# Reviewing antibody edits against a stress responsive A/B barrel domain

The starting design is an antibody Fv that sits across helices, loops and a strand of its target, a stress responsive A/B barrel domain from Actinomycetes. All structures and binding changes here come from a computational model of the interface, and none is measured.

Target sequence: MPVAHVVTFTFVPGTPPETIAALSDGLRAVSAACTGIESYHHGGDLGLRPGTADYAIAAVFSDRDALARYLTHPEHLRVNADFGPIIAAKSSAQFAAGHQEQKVGRP

Starting design: VH: QVQLQQSGAELVRPGTSVKISCKASGYDFDKHYLGWVKQRPGHGLEWIGDILPGSGFANYNEKFKGKATLTADTSSSTAYMQLSSLTSEDSAVYFCATHLHGKMYWGQGTTLTVSS VL: DIQMTQSSSSFSVSLGDRTTITCKASEDIEGSLAWFQQKPGNAPRLLISGAKYLETGVPSRFSGSGSGKDYTLSITSLQTEDVATYYCQQVNFARRTFGGGTKLEIK

Numbering runs sequentially along each chain, not by an antibody scheme. Heavy-chain CDR-H2 covers the target's loop from V12 to P16, while CDR-H1 reaches target T19, P85 and I86, and CDR-H3 meets target A81 and D82. The light chain lies along the target from T72 to K90, where light-chain E30 forms a salt bridge with the lysine.

## Heavy-chain S54 and Q99

This mutant changes heavy-chain G to S at position 54 and H to Q at position 99. G54, in CDR-H2, has no steady contact, and H99, in CDR-H3, rests against target A81.

The mutant is predicted to bind better and becomes the parent sequence. S54 hydrogen bonds to target E18, and Q99 keeps the A81 contact. The added hydroxyl may help, but either edit could be responsible.

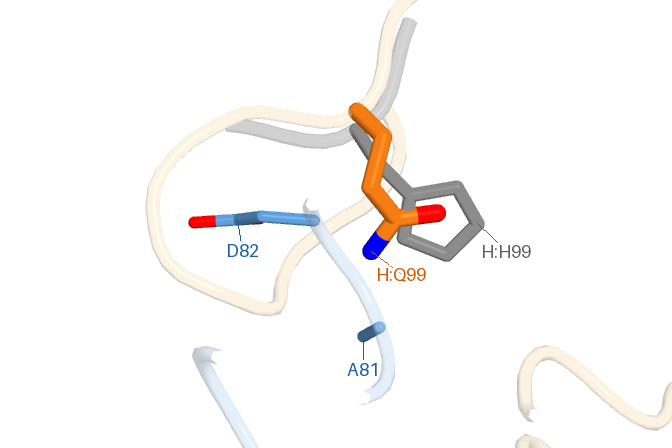
Heavy-chain H to Q at position 99 near target A81 and D82, with the old side chain gray, the new one orange and target residues blue. Dashes in these pictures mark polar contacts in a single prediction; the text goes by what most predictions agree on, which may be fewer bonds.

## Heavy-chain Y50 and P54

Both edits lie in heavy-chain CDR-H2: D to Y at position 50, which grazes target P85, and S to P at position 54, which hydrogen bonds to target E18.

Predicted affinity decreases. Y50 meets target P85 and bonds to its backbone, P54 trades the E18 bond for target P16, and heavy-chain F57 reaches target P13. However, heavy-chain Y33 loses target T19 and I86, suggesting that the new contacts displace a useful neighbor.

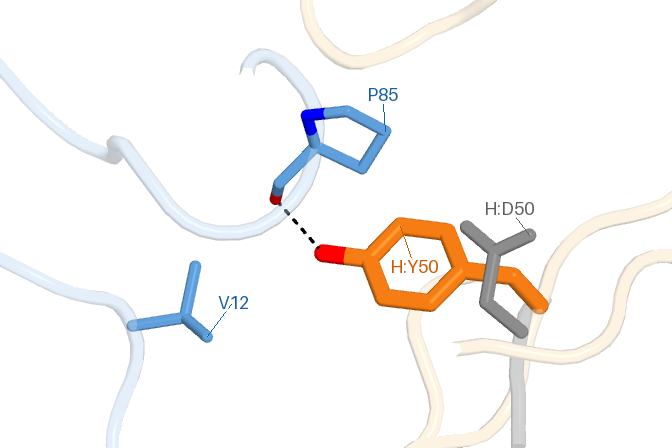
Heavy-chain D to Y at position 50, with target V12 and P85.

## Light-chain V50 and L53

In light-chain CDR-L2, the edits are G to V at position 50 and Y to L at position 53. G50 brushes target L77. Y53 lies against target P74 and L77 and hydrogen bonds to the backbone of target T72.

The pair scores below the parent sequence. V50 gains contact with L77, but L53 only skims target P74 and R78. Leucine lacks tyrosine's reach and hydroxyl, which plausibly outweighs the valine's contact.

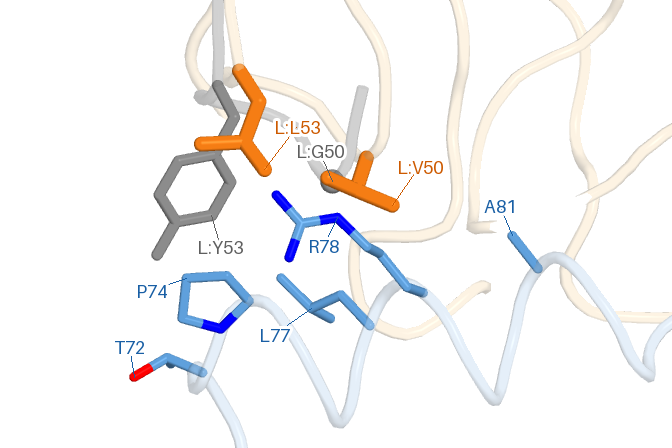
Light-chain Y to L at position 53 and G to V at position 50, with target T72, P74, L77, R78 and A81.

## Light-chain S31 and I91

The light chain takes G to S at position 31, in CDR-L1, and V to I at position 91, in CDR-L3. G31 lightly touches target L77, and V91 sits against target A81.

The result is a large predicted loss. Both new residues keep the same partners, so the contacts do not explain it.

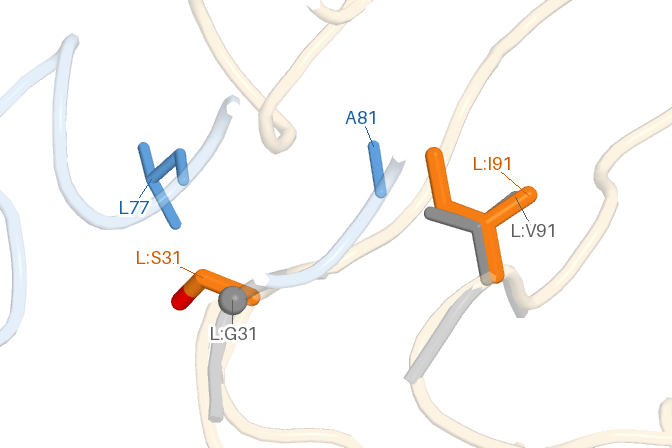
Light-chain V to I at position 91 and G to S at position 31, with target L77 and A81.

## Heavy-chain S102 and light-chain A91

Heavy-chain G to S at position 102, in CDR-H3, accompanies light-chain V to A at position 91. The glycine's backbone hydrogen bonds to target D82, and the valine touches target A81.

This mutant is predicted to bind far worse. A91 still meets A81, but S102 loses the D82 bond and only grazes target R78. Heavy-chain H101 gains R78, while heavy-chain Q99 loses A81 and Y33 loses target T19. CDR-H3 may need glycine's flexibility here, although the alanine could also contribute.

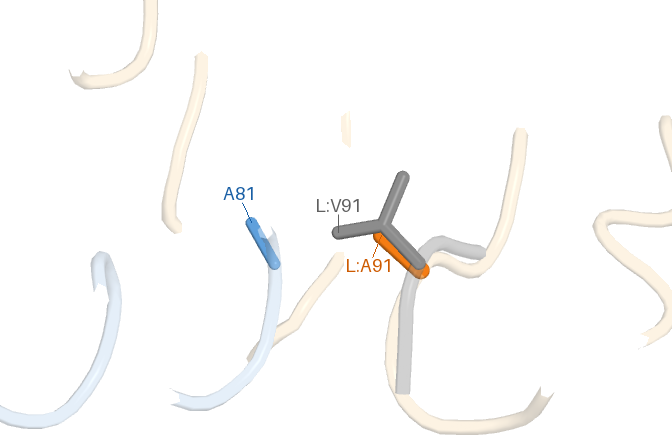
Light-chain V to A at position 91, with target A81.

## Heavy-chain A54 and light-chain Y93

Heavy-chain S to A at position 54 is paired with light-chain F to Y at position 93. The serine bonds to target E18, and the CDR-L3 phenylalanine covers target I87, A89 and K90.

The mutant scores far below the parent sequence. Y93 keeps those partners, but A54 has no steady contact, and heavy-chain Y33 loses target T19 as F57 gains target P13. Either a shift in the heavy chain or a hydroxyl added to a nonpolar contact could be costly.

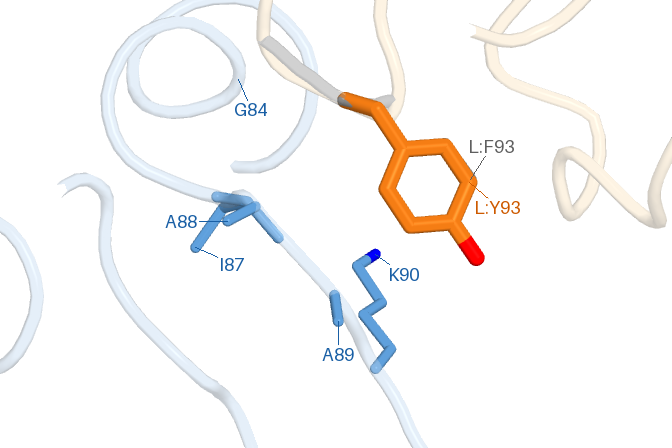
Light-chain F to Y at position 93, with target G84, I87, A88, A89 and K90.

## Heavy-chain L50 and light-chain R53

The edits are heavy-chain D to L at position 50, which skims target P85, and light-chain Y to R at position 53, which engages target T72, P74 and L77.

The combination is computed to be unfavorable. L50 presses against P85, heavy-chain Y33 loses its bond to target T19, and R53 retains only a faint touch on P74. A flexible, charged side chain is probably a poor substitute for a ring over proline and leucine.

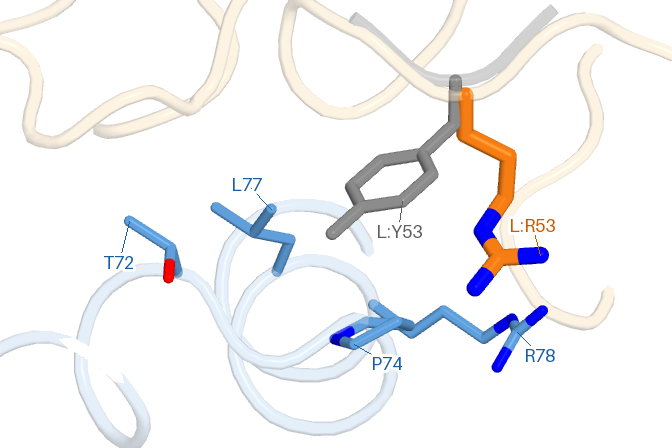
Light-chain Y to R at position 53, with target T72, P74, L77 and R78.

## Light-chain L53 and P96

Light-chain Y to L at position 53 returns, now with R to P at position 96 in CDR-L3. Y53 spans target T72, P74 and L77, while R96 leans on target P85.

Predicted affinity decreases sharply. L53 holds only P74, and P96 makes no steady contact. Heavy-chain F57 gains target P13, but Y33 loses target T19. Both edits strip away contacts, and proline may also distort CDR-L3.

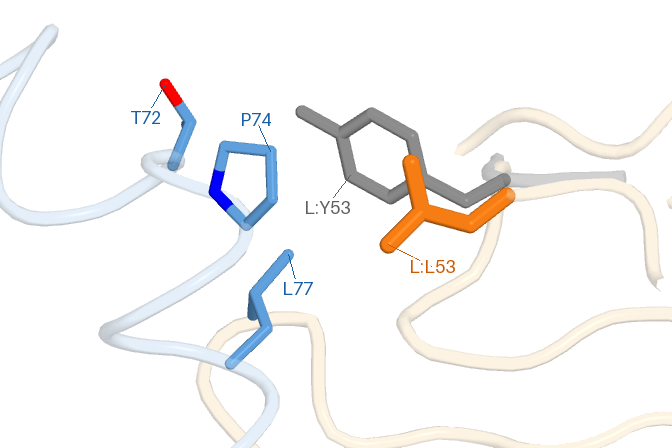
Light-chain Y to L at position 53, with target T72, P74 and L77.

## Heavy-chain F33

The only edit is heavy-chain Y to F at position 33, in CDR-H1. The tyrosine nestles against target T19, P85 and I86 and hydrogen bonds to T19.

This brings a predicted gain, and the mutant becomes the parent sequence. F33 keeps the same neighbors without the bond. Heavy-chain D50 settles against P85, while L52 leaves target P16. The ring appears to matter more than its hydroxyl, so losing that bond probably does not by itself explain the earlier losses.

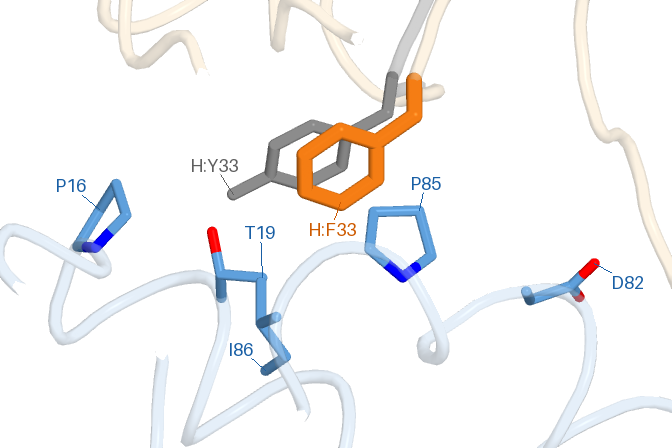
Heavy-chain Y to F at position 33, with target P16, T19, D82, P85 and I86.

## Heavy-chain L55 and light-chain D92

This mutant combines heavy-chain S to L at position 55 with light-chain N to D at position 92. S55, in CDR-H2, brushes target P16, and N92, in CDR-L3, hydrogen bonds to target K90.

Binding is predicted to be much worse. Yet L55 meets P16 more fully, D92 forms a salt bridge with K90, and light-chain R96 bonds to the backbone of target A81. These contacts do not account for the loss, though a second acid near light-chain E30 might carry a cost.

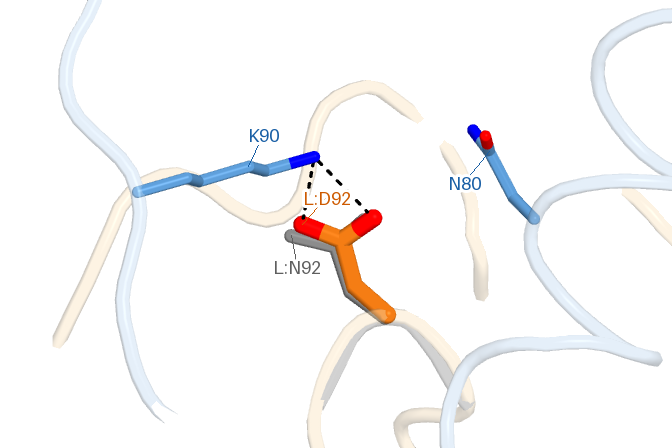
Light-chain N to D at position 92, with target N80 and K90.

## Heavy-chain S101 and light-chain Q91

Here the edits are heavy-chain H to S at position 101 and light-chain V to Q at position 91. H101, in CDR-H3, bonds to target D82 through its backbone, and V91 contacts target A81.

Predicted affinity is essentially unchanged, and the parent sequence stays. Both contacts survive. A backbone bond need not depend on the side chain, which may explain the tolerance for serine.

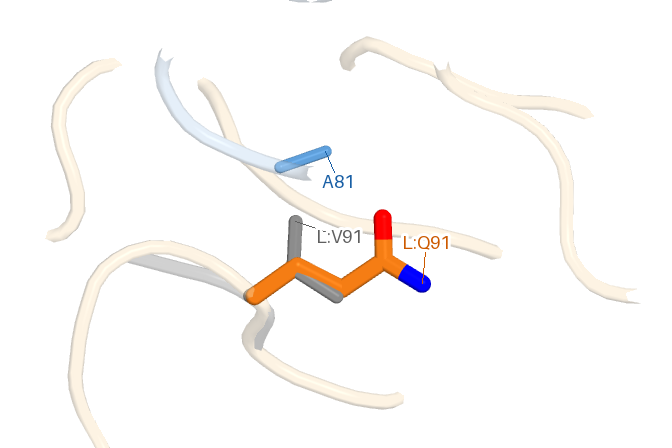
Light-chain V to Q at position 91, with target A81.

## Light-chain P32 and S50

The light chain receives S to P at position 32 and G to S at position 50. S32, in CDR-L1, hydrogen bonds to target N80, and G50 grazes target L77.

A large predicted loss follows. P32 trades the N80 bond for contact with target A81, S50 meets L77, and light-chain Y53 loses target P74. Proline may constrain CDR-L1 unhelpfully, but its effect is not isolated.

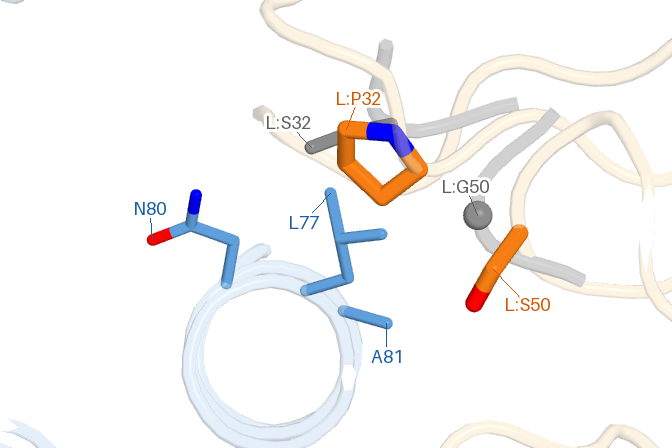
Light-chain S to P at position 32 and G to S at position 50, with target L77, N80 and A81.

## Heavy-chain L33

Heavy-chain F to L at position 33 replaces the ring lying against target T19, P85 and I86.

The mutant is predicted to bind worse. L33 reaches only P85, which heavy-chain D50 now leaves, and light-chain F93 loses target I87. Heavy-chain L52 and S54 regain target P16 and E18, respectively, without making up the difference. Leucine seems too small to span this patch.

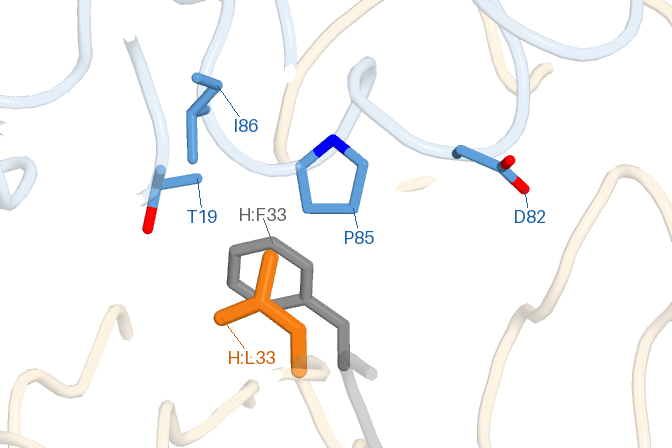
Heavy-chain F to L at position 33, with target T19, D82, P85 and I86.

## Light-chain W32

This single edit is light-chain S to W at position 32, where the serine hydrogen bonds to target N80.

It is computed to be strongly unfavorable. W32 reaches target H76, L77 and N80, and heavy-chain H101 gains target R78. However, light-chain Y53 loses target T72 and P74, and V91 loses target A81. The bulky indole probably pushes its neighbors off the helix.

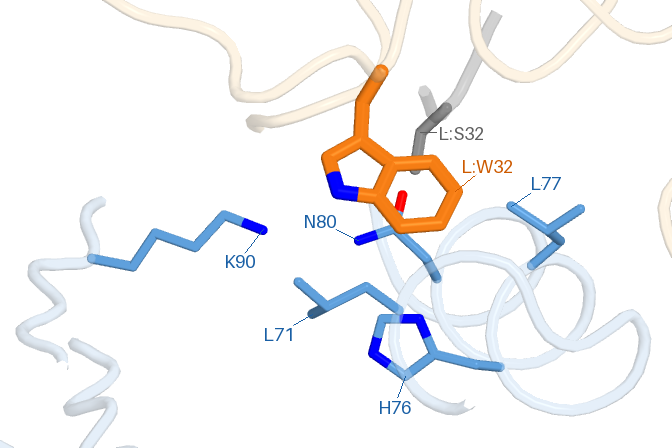
Light-chain S to W at position 32, with target L71, H76, L77, N80 and K90.

## Light-chain V32 and Q91

Light-chain S to V at position 32 is combined with V to Q at position 91. The old residues bond to target N80 and touch target A81, respectively.

The mutant scores above the parent sequence and replaces it. V32 gives up the bond but fits against N80 and A81, while Q91 keeps A81. Valine may add nonpolar contact without tryptophan's bulk or proline's rigidity. Q91 appeared earlier in a neutral pair, which hints at V32 as the contributor, but neither is tested alone.

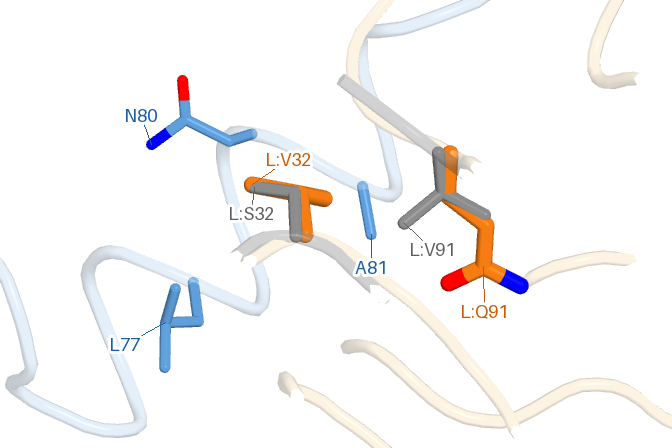
Light-chain S to V at position 32 and V to Q at position 91, with target L77, N80 and A81.

## Light-chain M50

The edit is light-chain G to M at position 50, where glycine only brushes target L77.

Predicted binding stays about level, so the parent sequence is kept. M50 lies against target L77 and R78, but light-chain Y53 loses L77 and its bond to target T72. The methionine appears to exchange one set of contacts for another.

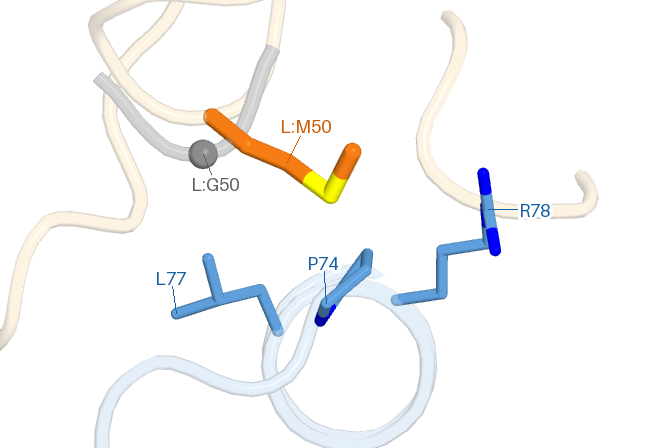
Light-chain G to M at position 50, with target P74, L77 and R78.

## The final design

The best design carries heavy-chain F33, S54 and Q99 with light-chain V32 and Q91. It is predicted to bind far better than the start, and its modelled interface is confident. The bond from heavy-chain S54 to target E18 is absent from this model, so it may be dispensable.

Final sequence: VH: QVQLQQSGAELVRPGTSVKISCKASGYDFDKHFLGWVKQRPGHGLEWIGDILPSSGFANYNEKFKGKATLTADTSSSTAYMQLSSLTSEDSAVYFCATQLHGKMYWGQGTTLTVSS VL: DIQMTQSSSSFSVSLGDRTTITCKASEDIEGVLAWFQQKPGNAPRLLISGAKYLETGVPSRFSGSGSGKDYTLSITSLQTEDVATYYCQQQNFARRTFGGGTKLEIK

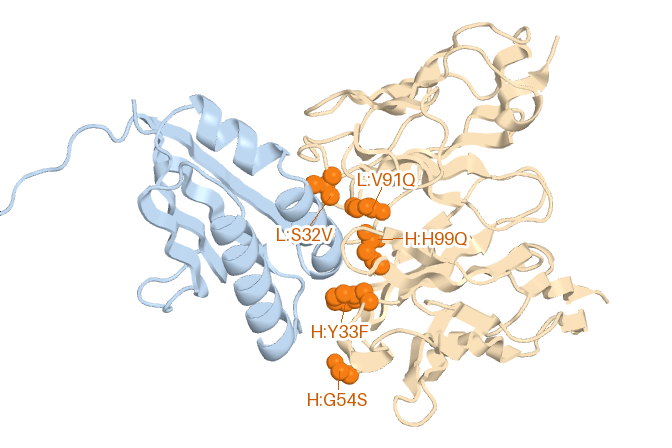
The final complex, with the target pale blue, the binder pale orange and side chains that differ from the start as orange spheres.

## What this target wants

The predictions favor an aromatic ring at heavy-chain position 33, over target T19, P85 and I86, with phenylalanine ahead of tyrosine and leucine. They also favor light-chain Y53, whose ring covers target P74 and L77 while its hydroxyl can reach the T72 backbone, although its replacements all come with a second edit. Beside target N80 and A81, they favor a compact valine at light-chain position 32, together with Q91.

The rest of the modelled interface is worth preserving. Heavy-chain F57 supplies a ring for the target's V12 to P16 loop, and the backbones of heavy-chain H101 and G102 hold target D82. Light-chain F93 covers the target strand, A94 bonds backbone to backbone with target G84 and I87, and R96 meets target P85. Acidic light-chain E30 and neutral N92 serve target K90.

The predictions argue against great bulk at light-chain position 32 and, on evidence from paired edits only, against the prolines tried in the loops, a side chain at heavy-chain position 102 and larger residues at heavy-chain position 50. A new contact brings little predicted benefit when it displaces an established one.